# Reading a Predicted Nanobody Interface, One Swap at a Time

The target is a helix-turn-helix domain protein from *Microbacterium*.

Target sequence: MAVAQRALSTDGAAAYLDMPPATLAYWRSIGVGPKWFKLGRRVRYDRADLDSYIDVQREASQHGRQL

Starting nanobody, the first working design: QVQLQESGGGSVQAGGSLRLSCVASGSISNIMSIDWYRQAPGKQRELVAGITSNGRTLYGDFVKGRFTISRDNAKNTVYLQMDSLKPEDTAVYYCAANKLLGRSSYATYWGHGTQVTVSS

The two are predicted to dock like this:
């Protein structure tokens, strides 16, 4: 099922973002970064939330091009 | 937008000290944390230290005890005091700011990095 397969572990989310897993764990501990949730005792990241974080990051890193 | 400017990098002999500075400017409201990362050539970026808006600190396992992160809110500046430097600490050091943009929406802003070189 596409929705169930969009939830990633910390390691999977880290690979998806090209970030160390320790950074995601740190971000969770201080309340920043992509949204996450628990499924039982397991930390999960919805791919849509990871995509939203990436979109925000792309917009934040762009300076006005001469367009 | 948040602009981050690192300074204080350079070359030092092993056992020496450096103090890095990260000055934040622009739309700096709602910055929740400012952190230091480092990246050596061919290696993954790794967390060095972080400091939250309420002053809580966290250190990567490998640097705790030798480095100290601190914040001067009046200057919008975060410092990384690096003591007892080792050749393994040679890397580009980046500061990063995590800013709250709205409900549960965060952006991470990165500096351009400053080189630290520790020779034997």
């Amino acid at each position: 099922m596409a929705v169930a397969q969009r939830a990633l572990s910390t390691d999977g989310a880290a690979a998806y973002l090209d970030m160390p897993p320790a950074t995601l764990a740190y971000w969770r501990s201080i309340g920043v970064g992509p949204k996450w949730f628990k499924l039982g005792r397991r930390v999960r990241y919805d791919r849509a939330d990871l995509d939203s974080y990436i979109d925000v990051q792309r917009e934040a890193s762009q300076h006005g091009r001469q367009l | 937008q948040v602009q981050l400017q690192e300074s204080g990098g350079g070359s030092v002999q092993a056992g020496g000290s450096l103090r890095l500075s990260c000055v934040a400017s622009g739309s700096i409201s709602n910055i929740m944390s400012i952190d230091w990362y480092r990246q050596a050539p061919g290696k993954q970026r790794e967390l060095v230290a972080g400091i939250t808006s309420n002053g809580r600190t966290l250190y990567g396992d490998f640097v705790k005890g030798r480095f100290t992160i601190s914040r001067d809110n009046a200057k919008n500046t975060v410092y990384l005091q690096m003591d007892s430097l080792k050749p393994e600490d040679t890397a580009v050091y980046y500061c990063a700011a995590n800013k709250l943009l709205g409900r549960s929406s965060y952006a991470t802003y990165w500096g351009h990095g400053t080189q630290v070189t520790v020779s034997s």

Every structure and every effect on binding described here is computed, not measured in a laboratory.

## Step 1: p.Tyr106Val and p.Tyr109Val

The binder is changed by p.Tyr106Val and p.Tyr109Val, both in CDR3, and the predicted consequence for binding is impairment. In the working design, the side chain of Tyr106 hydrogen-bonds to the backbone of the target's Gly31 and rests against its Val32, while Tyr109 sits against the target's Ala60. The variant's model is too uncertain to show what replaces these contacts. Valine has no hydroxyl group, so losing the Tyr106 hydrogen bond may contribute. Both tyrosines stay.

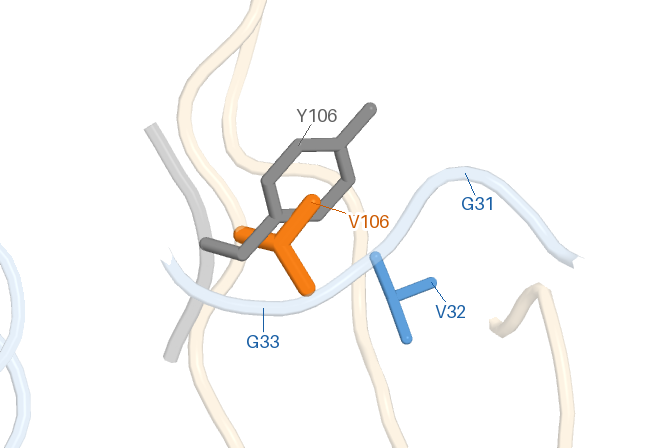
Binder swap p.Tyr106Val, with the old side chain in gray, the new one in orange, and the target's Gly31, Val32 and Gly33 in blue. In every panel, a dashed line is a polar contact in that particular model; a bond that most other predictions lack is treated as absent in the text.

## Step 2: p.Gly50Leu

The interaction between the target and the p.Gly50Leu variant is predicted to suffer badly. Gly50 lies in CDR2 and makes only marginal contact with the target's Tyr26. No reliable placement emerges for the leucine. Glycine has no side chain, so a likely problem is bulk: leucine needs room that this spot may not offer. The working design keeps Gly50.

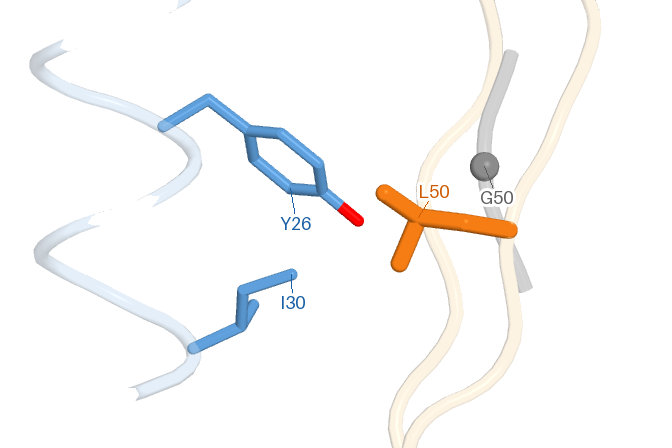
Binder swap p.Gly50Leu beside the target's Tyr26 and Ile30.

## Step 3: p.Asp35Thr and p.Ile51Val

Our calculations indicate that p.Asp35Thr together with p.Ile51Val strongly disfavors complex formation with the target. Asp35, in CDR1, hydrogen-bonds to the target's Tyr26 and also packs against it. Ile51, in CDR2, only grazes the same tyrosine. The variant's contacts cannot be read with confidence. Threonine is smaller than aspartate and carries no charge, so it may be a poorer partner for Tyr26, though the pair of swaps cannot be separated here. Asp35 and Ile51 remain.

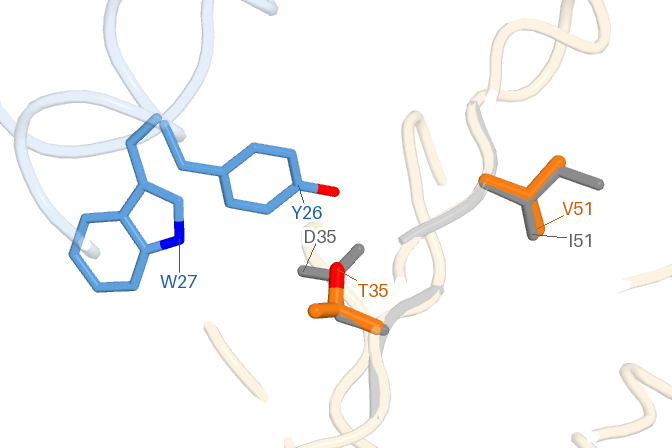
Binder swaps p.Asp35Thr and p.Ile51Val, laid onto the working design's pose near the target's Tyr26 and Trp27.

## Step 4: p.Tyr106Phe and p.Thr108Lys

Introducing p.Tyr106Phe and p.Thr108Lys, two CDR3 swaps, is predicted to lower binding to the target by a large margin. Tyr106 again brings its hydrogen bond to the backbone of Gly31 and its packing on Val32. Thr108 hydrogen-bonds to the target's Tyr53 through its side chain and to Gln57 through its own backbone. The model does not settle on a dependable arrangement for either new residue. Phenylalanine keeps the aromatic ring but not the hydroxyl, so it cannot make the old hydrogen bond to Gly31; that may be part of the cost. Neither swap is kept.

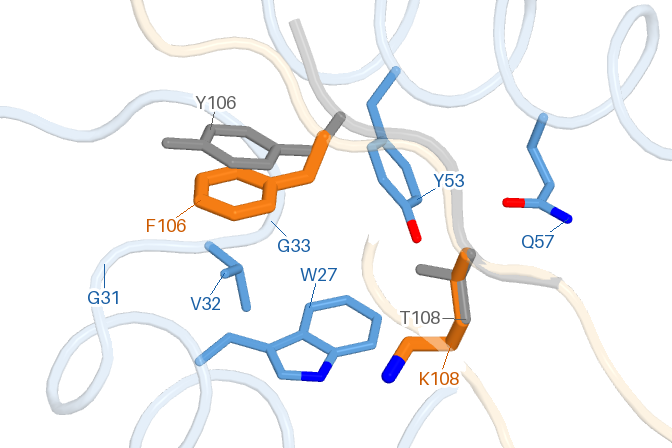
Binder swaps p.Tyr106Phe and p.Thr108Lys, laid onto the working design's pose near the target's Trp27, Gly31, Val32, Gly33, Tyr53 and Gln57.

## Step 5: p.Gly50Glu

The binder is changed by p.Gly50Glu, and severe impairment of binding is the predicted result. This is the CDR2 position beside the target's Tyr26 that step 2 filled with leucine. Glutamate is also far larger than glycine, and it adds a negative charge. Its placement is unresolved, but an oily and an acidic side chain meet the same predicted fate, which suggests that size matters here whatever the chemistry. Gly50 stays.

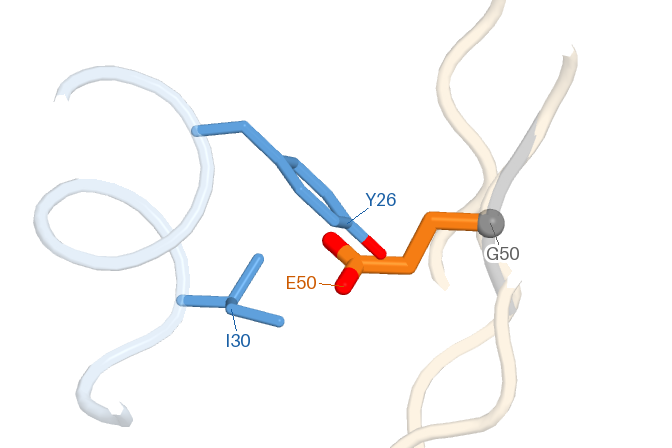
Binder swap p.Gly50Glu, laid onto the working design's pose near the target's Tyr26 and Ile30.

## Step 6: p.Thr108Asp

The interaction between the target and the p.Thr108Asp variant suffers greatly in the prediction. Thr108, in CDR3, holds the target's Tyr53 with its side chain and Gln57 with its backbone. What aspartate does instead cannot be seen reliably. The swap is close in size but introduces a negative charge, and that charge may be unwelcome at this position. Thr108 is retained.

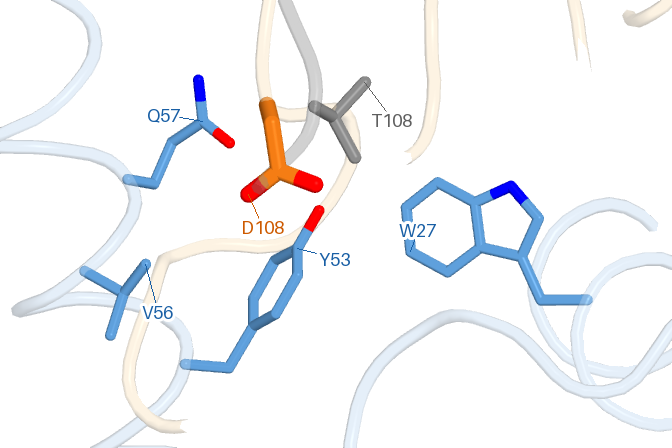
Binder swap p.Thr108Asp, laid onto the working design's pose near the target's Trp27, Tyr53, Val56 and Gln57.

## Step 7: p.Asp35Leu

Our calculations indicate that p.Asp35Leu strongly disfavors complex formation with the target. Here the CDR1 residue changes alone. Aspartate both hydrogen-bonds to and packs on the target's Tyr26; leucine could still offer an oily surface, but its side chain cannot hydrogen-bond. That loss is a plausible reason for the drop, although the variant's own contacts are unresolved. Asp35 stays in the working design.

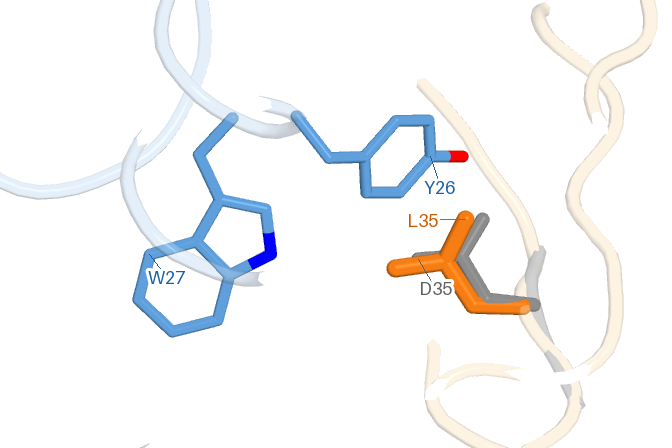
Binder swap p.Asp35Leu, laid onto the working design's pose near the target's Tyr26 and Trp27.

## Step 8: p.Asn98Gly and p.Thr108Val

Introducing p.Asn98Gly and p.Thr108Val is predicted to lower binding to the target sharply. Both positions are in CDR3. Asn98 packs against the target's Val32, and Thr108 bonds to Tyr53 and Gln57 as before. The model gives no trustworthy view of the new contacts. Glycine has no side chain to lay against Val32, which may account for some of the loss, but the share owed to valine is unknown. Asn98 and Thr108 are kept.

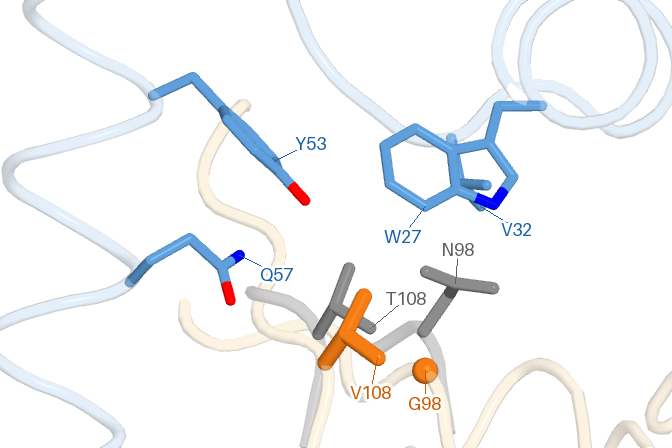
Binder swaps p.Asn98Gly and p.Thr108Val near the target's Trp27, Val32, Tyr53 and Gln57.

## Step 9: p.Leu58Asn and p.Tyr106Thr

The binder is changed by p.Leu58Asn in CDR2 and p.Tyr106Thr in CDR3, and the prediction is a large enhancement of binding. Asn58 still packs on the target's Tyr26, as Leu58 did. Position 106 changes more: tyrosine's bond to the backbone of Gly31 and its packing on Val32 give way to a threonine side chain that bonds to the backbone of Gly33 and packs there, while the residue's own backbone bonds to Gln57. Threonine is smaller than tyrosine yet keeps a hydroxyl, which may suit this glycine-flanked stretch. The swaps came together, so neither can claim the gain. Both enter the working design.

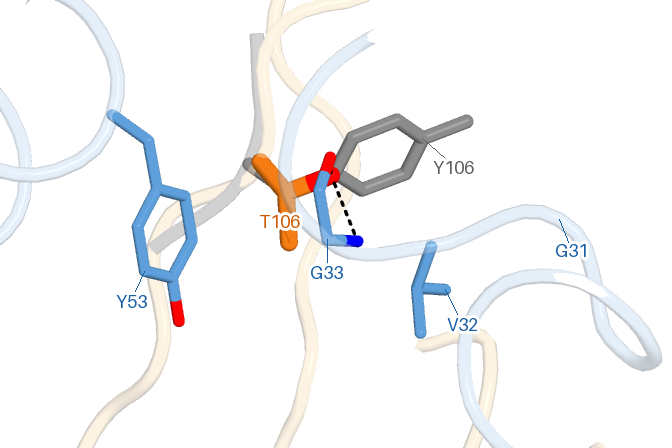
Binder swap p.Tyr106Thr near the target's Gly31, Val32, Gly33 and Tyr53.

## Step 10: p.Arg56Ser and p.Asn98Leu

The interaction between the target and the variant carrying p.Arg56Ser and p.Asn98Leu is predicted to suffer heavily. Arg56, in CDR2, hydrogen-bonds to both the side chain and the backbone of the target's Ser29. Asn98, in CDR3, packs on Val32. The replacements have no dependable placement. Serine can hydrogen-bond but is much shorter than arginine, so it may not reach Ser29; leucine's part remains open. Arg56 and Asn98 stay.

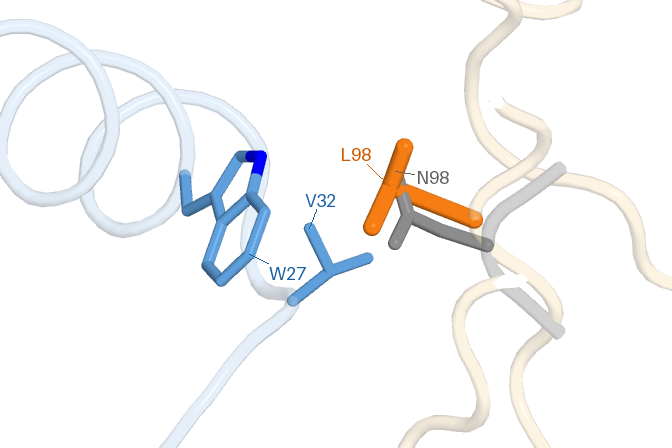
Binder swap p.Asn98Leu near the target's Trp27 and Val32.

## Step 11: p.Asn98Ile

Our calculations indicate that p.Asn98Ile is close to neutral toward complex formation with the target. The isoleucine keeps the CDR3 contact with Val32 and adds packing on Trp27. Around it, the binder's Ser33 gains a hydrogen bond to Tyr26, Asp35 trades its bond to Tyr26 for one to Trp27, and Tyr37 packs on Pro20. These rearrangements may offset one another. With no clear gain, the swap is not carried forward, and Asn98 remains.

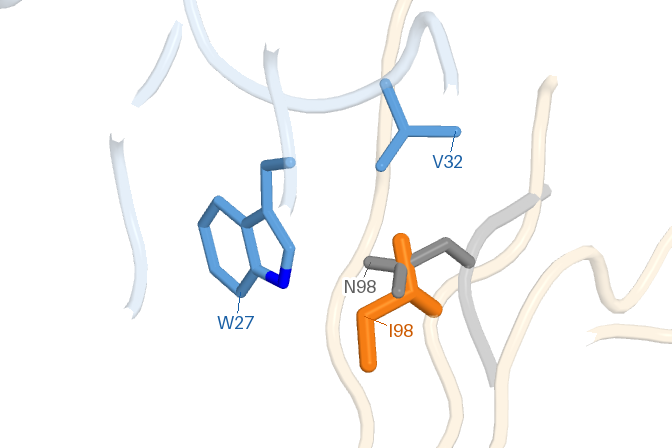
Binder swap p.Asn98Ile near the target's Trp27 and Val32.

## Step 12: p.Arg56Phe

Introducing p.Arg56Phe is predicted to lower binding to the target by a wide margin. The CDR2 arginine's two hydrogen bonds to Ser29 are at stake, and phenylalanine's side chain can form neither. That is the simplest explanation, though the new ring's position is uncertain. Arg56 is retained.

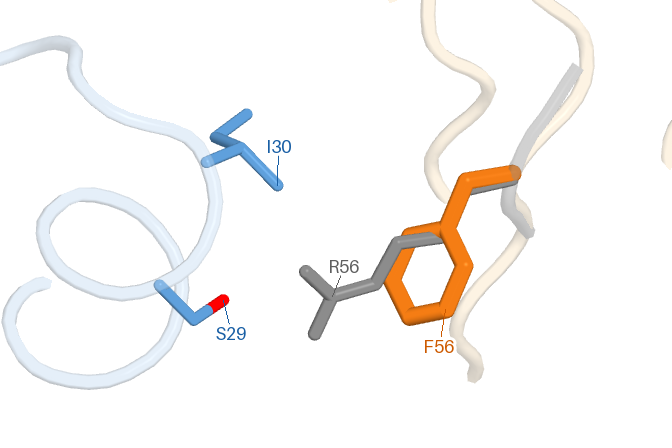
Binder swap p.Arg56Phe, laid onto the working design's pose near the target's Ser29 and Ile30.

## Step 13: p.Leu100Met

The binder is changed by p.Leu100Met, and what follows in the prediction is severe impairment of binding. Leu100, in CDR3, makes only slight contact with the target's Gly31 and Val32. Methionine is also oily and similar in size, so the contacts do not explain so large a drop. Leu100 stays.

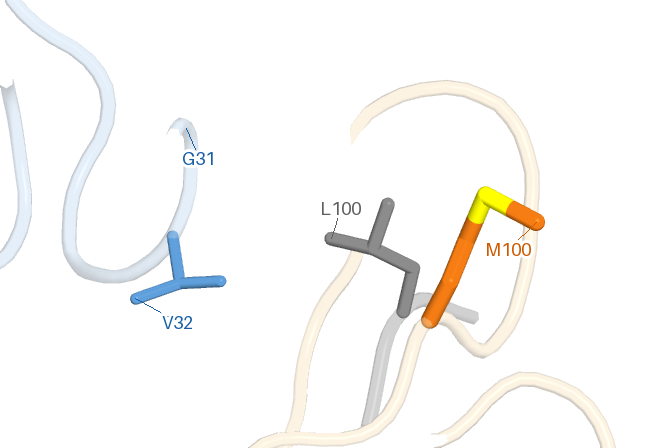
Binder swap p.Leu100Met, laid onto the working design's pose near the target's Gly31 and Val32.

## Step 14: p.Met32Lys

The interaction between the target and the p.Met32Lys variant benefits, according to the prediction. This CDR1 residue packs on the target's Val32 both before and after the swap, while Thr106 no longer packs on Gly33. Lysine's long carbon chain can preserve an oily contact while its end carries a positive charge, but the listed contacts do not show where the gain comes from. Lys32 joins the working design.

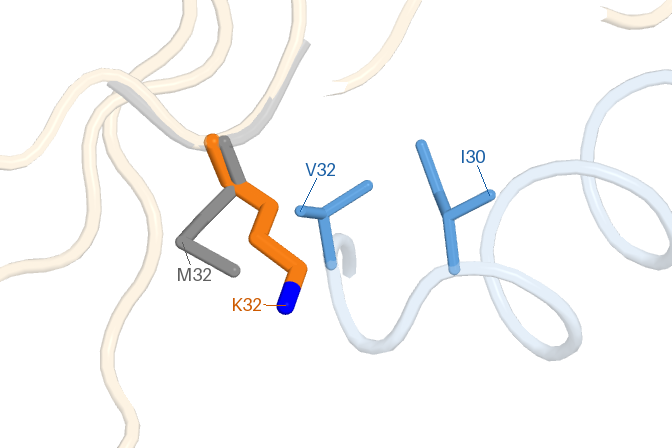
Binder swap p.Met32Lys near the target's Ile30 and Val32.

## Step 15: p.Thr108Leu

Our calculations indicate that p.Thr108Leu favors complex formation with the target. The side-chain hydrogen bond from CDR3 to Tyr53 disappears, while the backbone bond to Gln57 survives. The Tyr53 bond therefore seems dispensable. Leucine's oily character may suit the site better, although no new contact confirms it. Leu108 is carried forward.

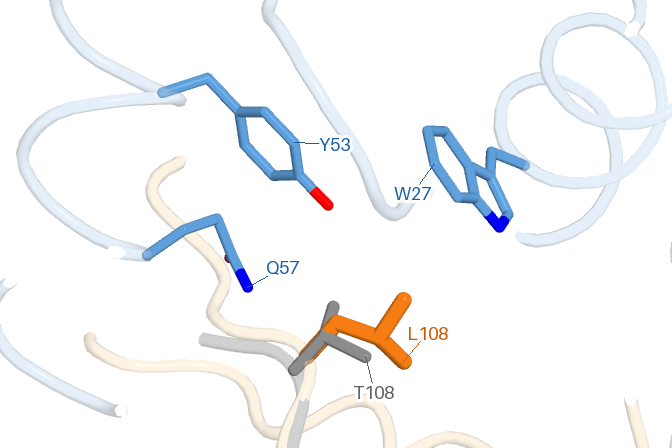
Binder swap p.Thr108Leu near the target's Trp27, Tyr53 and Gln57.

## Step 16: p.Arg56Leu and p.Leu108Gly

Introducing p.Arg56Leu and p.Leu108Gly is predicted to lower binding to the target substantially. Leu56 finds no lasting contact in place of arginine's bonds to Ser29. Gly108 keeps the backbone bond to Gln57, but the binder shifts on the target, and the framework residue Gln44 loses its hydrogen bond to Asp18. Leucine's inability to replace arginine's hydrogen bonds is one likely factor; the glycine may add to it. Arg56 and Leu108 remain.

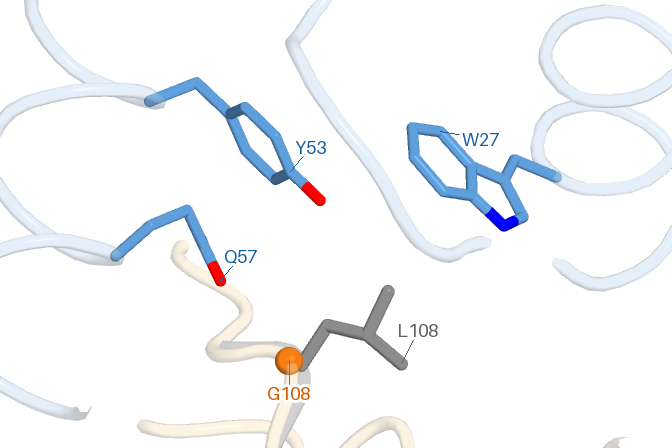
Binder swap p.Leu108Gly near the target's Trp27, Tyr53 and Gln57.

## Step 17: p.Leu101His and p.Leu108Lys

The binder is changed by p.Leu101His and p.Leu108Lys, both in CDR3, and strong impairment is predicted. Yet contacts are added: His101 packs on the target's Val56, which Leu101 only brushed, and Lys108 packs on Trp27 while keeping the backbone bond to Gln57. More contacts need not mean better predicted binding. A charge at position 108 may be costly, but histidine's effect cannot be separated out. Both leucines stay.

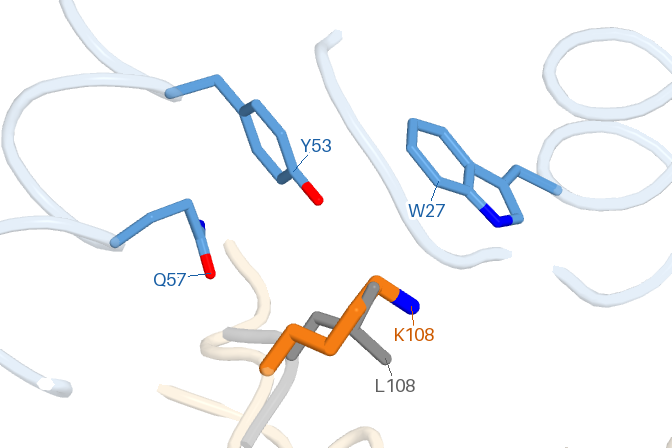
Binder swap p.Leu108Lys near the target's Trp27, Tyr53 and Gln57.

## Step 18: p.Asp35Glu and p.Leu108Tyr

The interaction between the target and the variant with p.Asp35Glu and p.Leu108Tyr is predicted to suffer severely. Glu35 still packs on Tyr26 but now hydrogen-bonds to Trp27 instead. Tyr108 packs on Trp27 and keeps the backbone bond to Gln57. Nearby, Tyr37 exchanges its bond to Trp27 for packing on Thr23, and Gln44 loses its bond to Asp18. Glutamate has aspartate's charge but greater length, which may disturb this network. The swaps are not separable, and neither is kept.

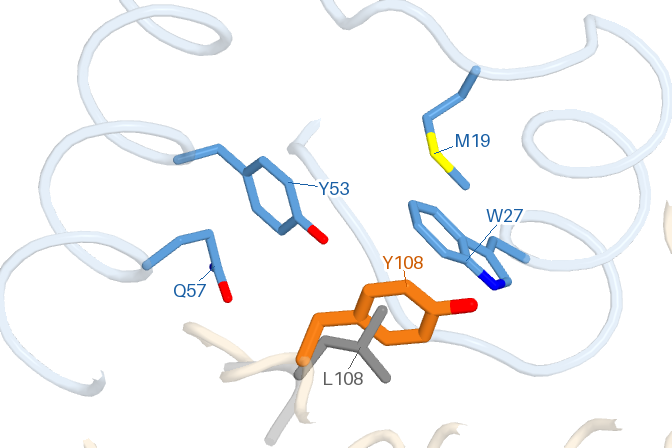
Binder swap p.Leu108Tyr near the target's Met19, Trp27, Tyr53 and Gln57.

## Step 19: p.Asn98Tyr

Our calculations indicate that p.Asn98Tyr strongly disfavors complex formation with the target. Tyrosine keeps the contact with Val32 and adds both packing on and a hydrogen bond to Trp27, so the contacts alone do not explain the loss. Its much larger side chain may strain the surrounding fit. Asn98 stays.

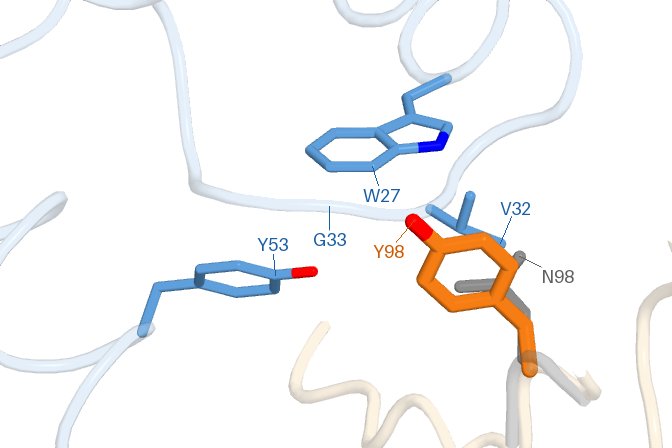
Binder swap p.Asn98Tyr near the target's Trp27, Val32, Gly33 and Tyr53.

## The final design

The best design overall is the one reached at step 15. It carries p.Met32Lys, p.Leu58Asn, p.Tyr106Thr and p.Thr108Leu, and is predicted to bind far better than the starting nanobody.

Final nanobody: QVQLQESGGGSVQAGGSLRLSCVASGSISNIKSIDWYRQAPGKQRELVAGITSNGRTNYGDFVKGRFTISRDNAKNTVYLQMDSLKPEDTAVYYCAANKLLGRSSTALYWGHGTQVTVSS

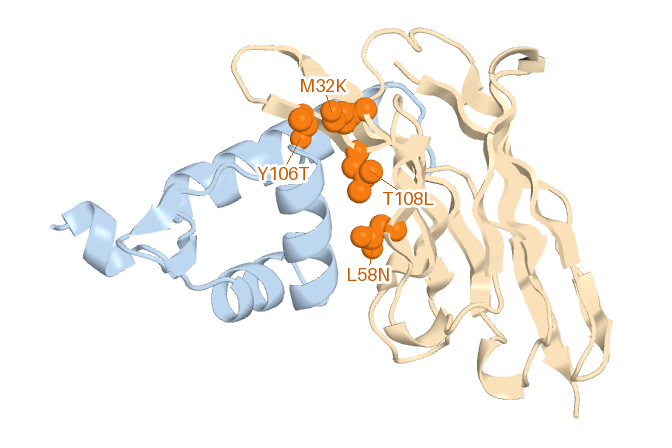
The whole final complex, with the target in pale blue, the binder in pale orange, and the side chains that differ from the start as orange spheres.

## What this target wants from a binder

The predictions favor a compact, polar grip on the target's Tyr26 and Ser29. Position 35 should stay aspartate: leucine alone is costly, and threonine and glutamate also do badly, each alongside another swap. Position 56 favors arginine, whose long side chain hydrogen-bonds to Ser29; phenylalanine loses heavily by itself, as do serine and leucine in pairs. Position 50 is best left as glycine, since both larger side chains tried there are harmful.

Around the target's Val32, lysine is favored at position 32. Position 98 accepts asparagine or isoleucine but not tyrosine, while glycine and leucine were seen only in losing pairs. Threonine at 106 and asparagine at 58 are favored together, with their separate merits unknown. Leucine at 100 should be left alone, even though its contacts are slight.

At position 108, leucine is favored over threonine. Aspartate is clearly disfavored, and lysine, valine, glycine and tyrosine all appear in losing pairs. The backbone bond to Gln57 persists in several weak variants, so that contact is not enough on its own. The broader caution is to avoid judging a swap by its contact list: additions at Trp27 accompany both neutral and strongly unfavorable predictions.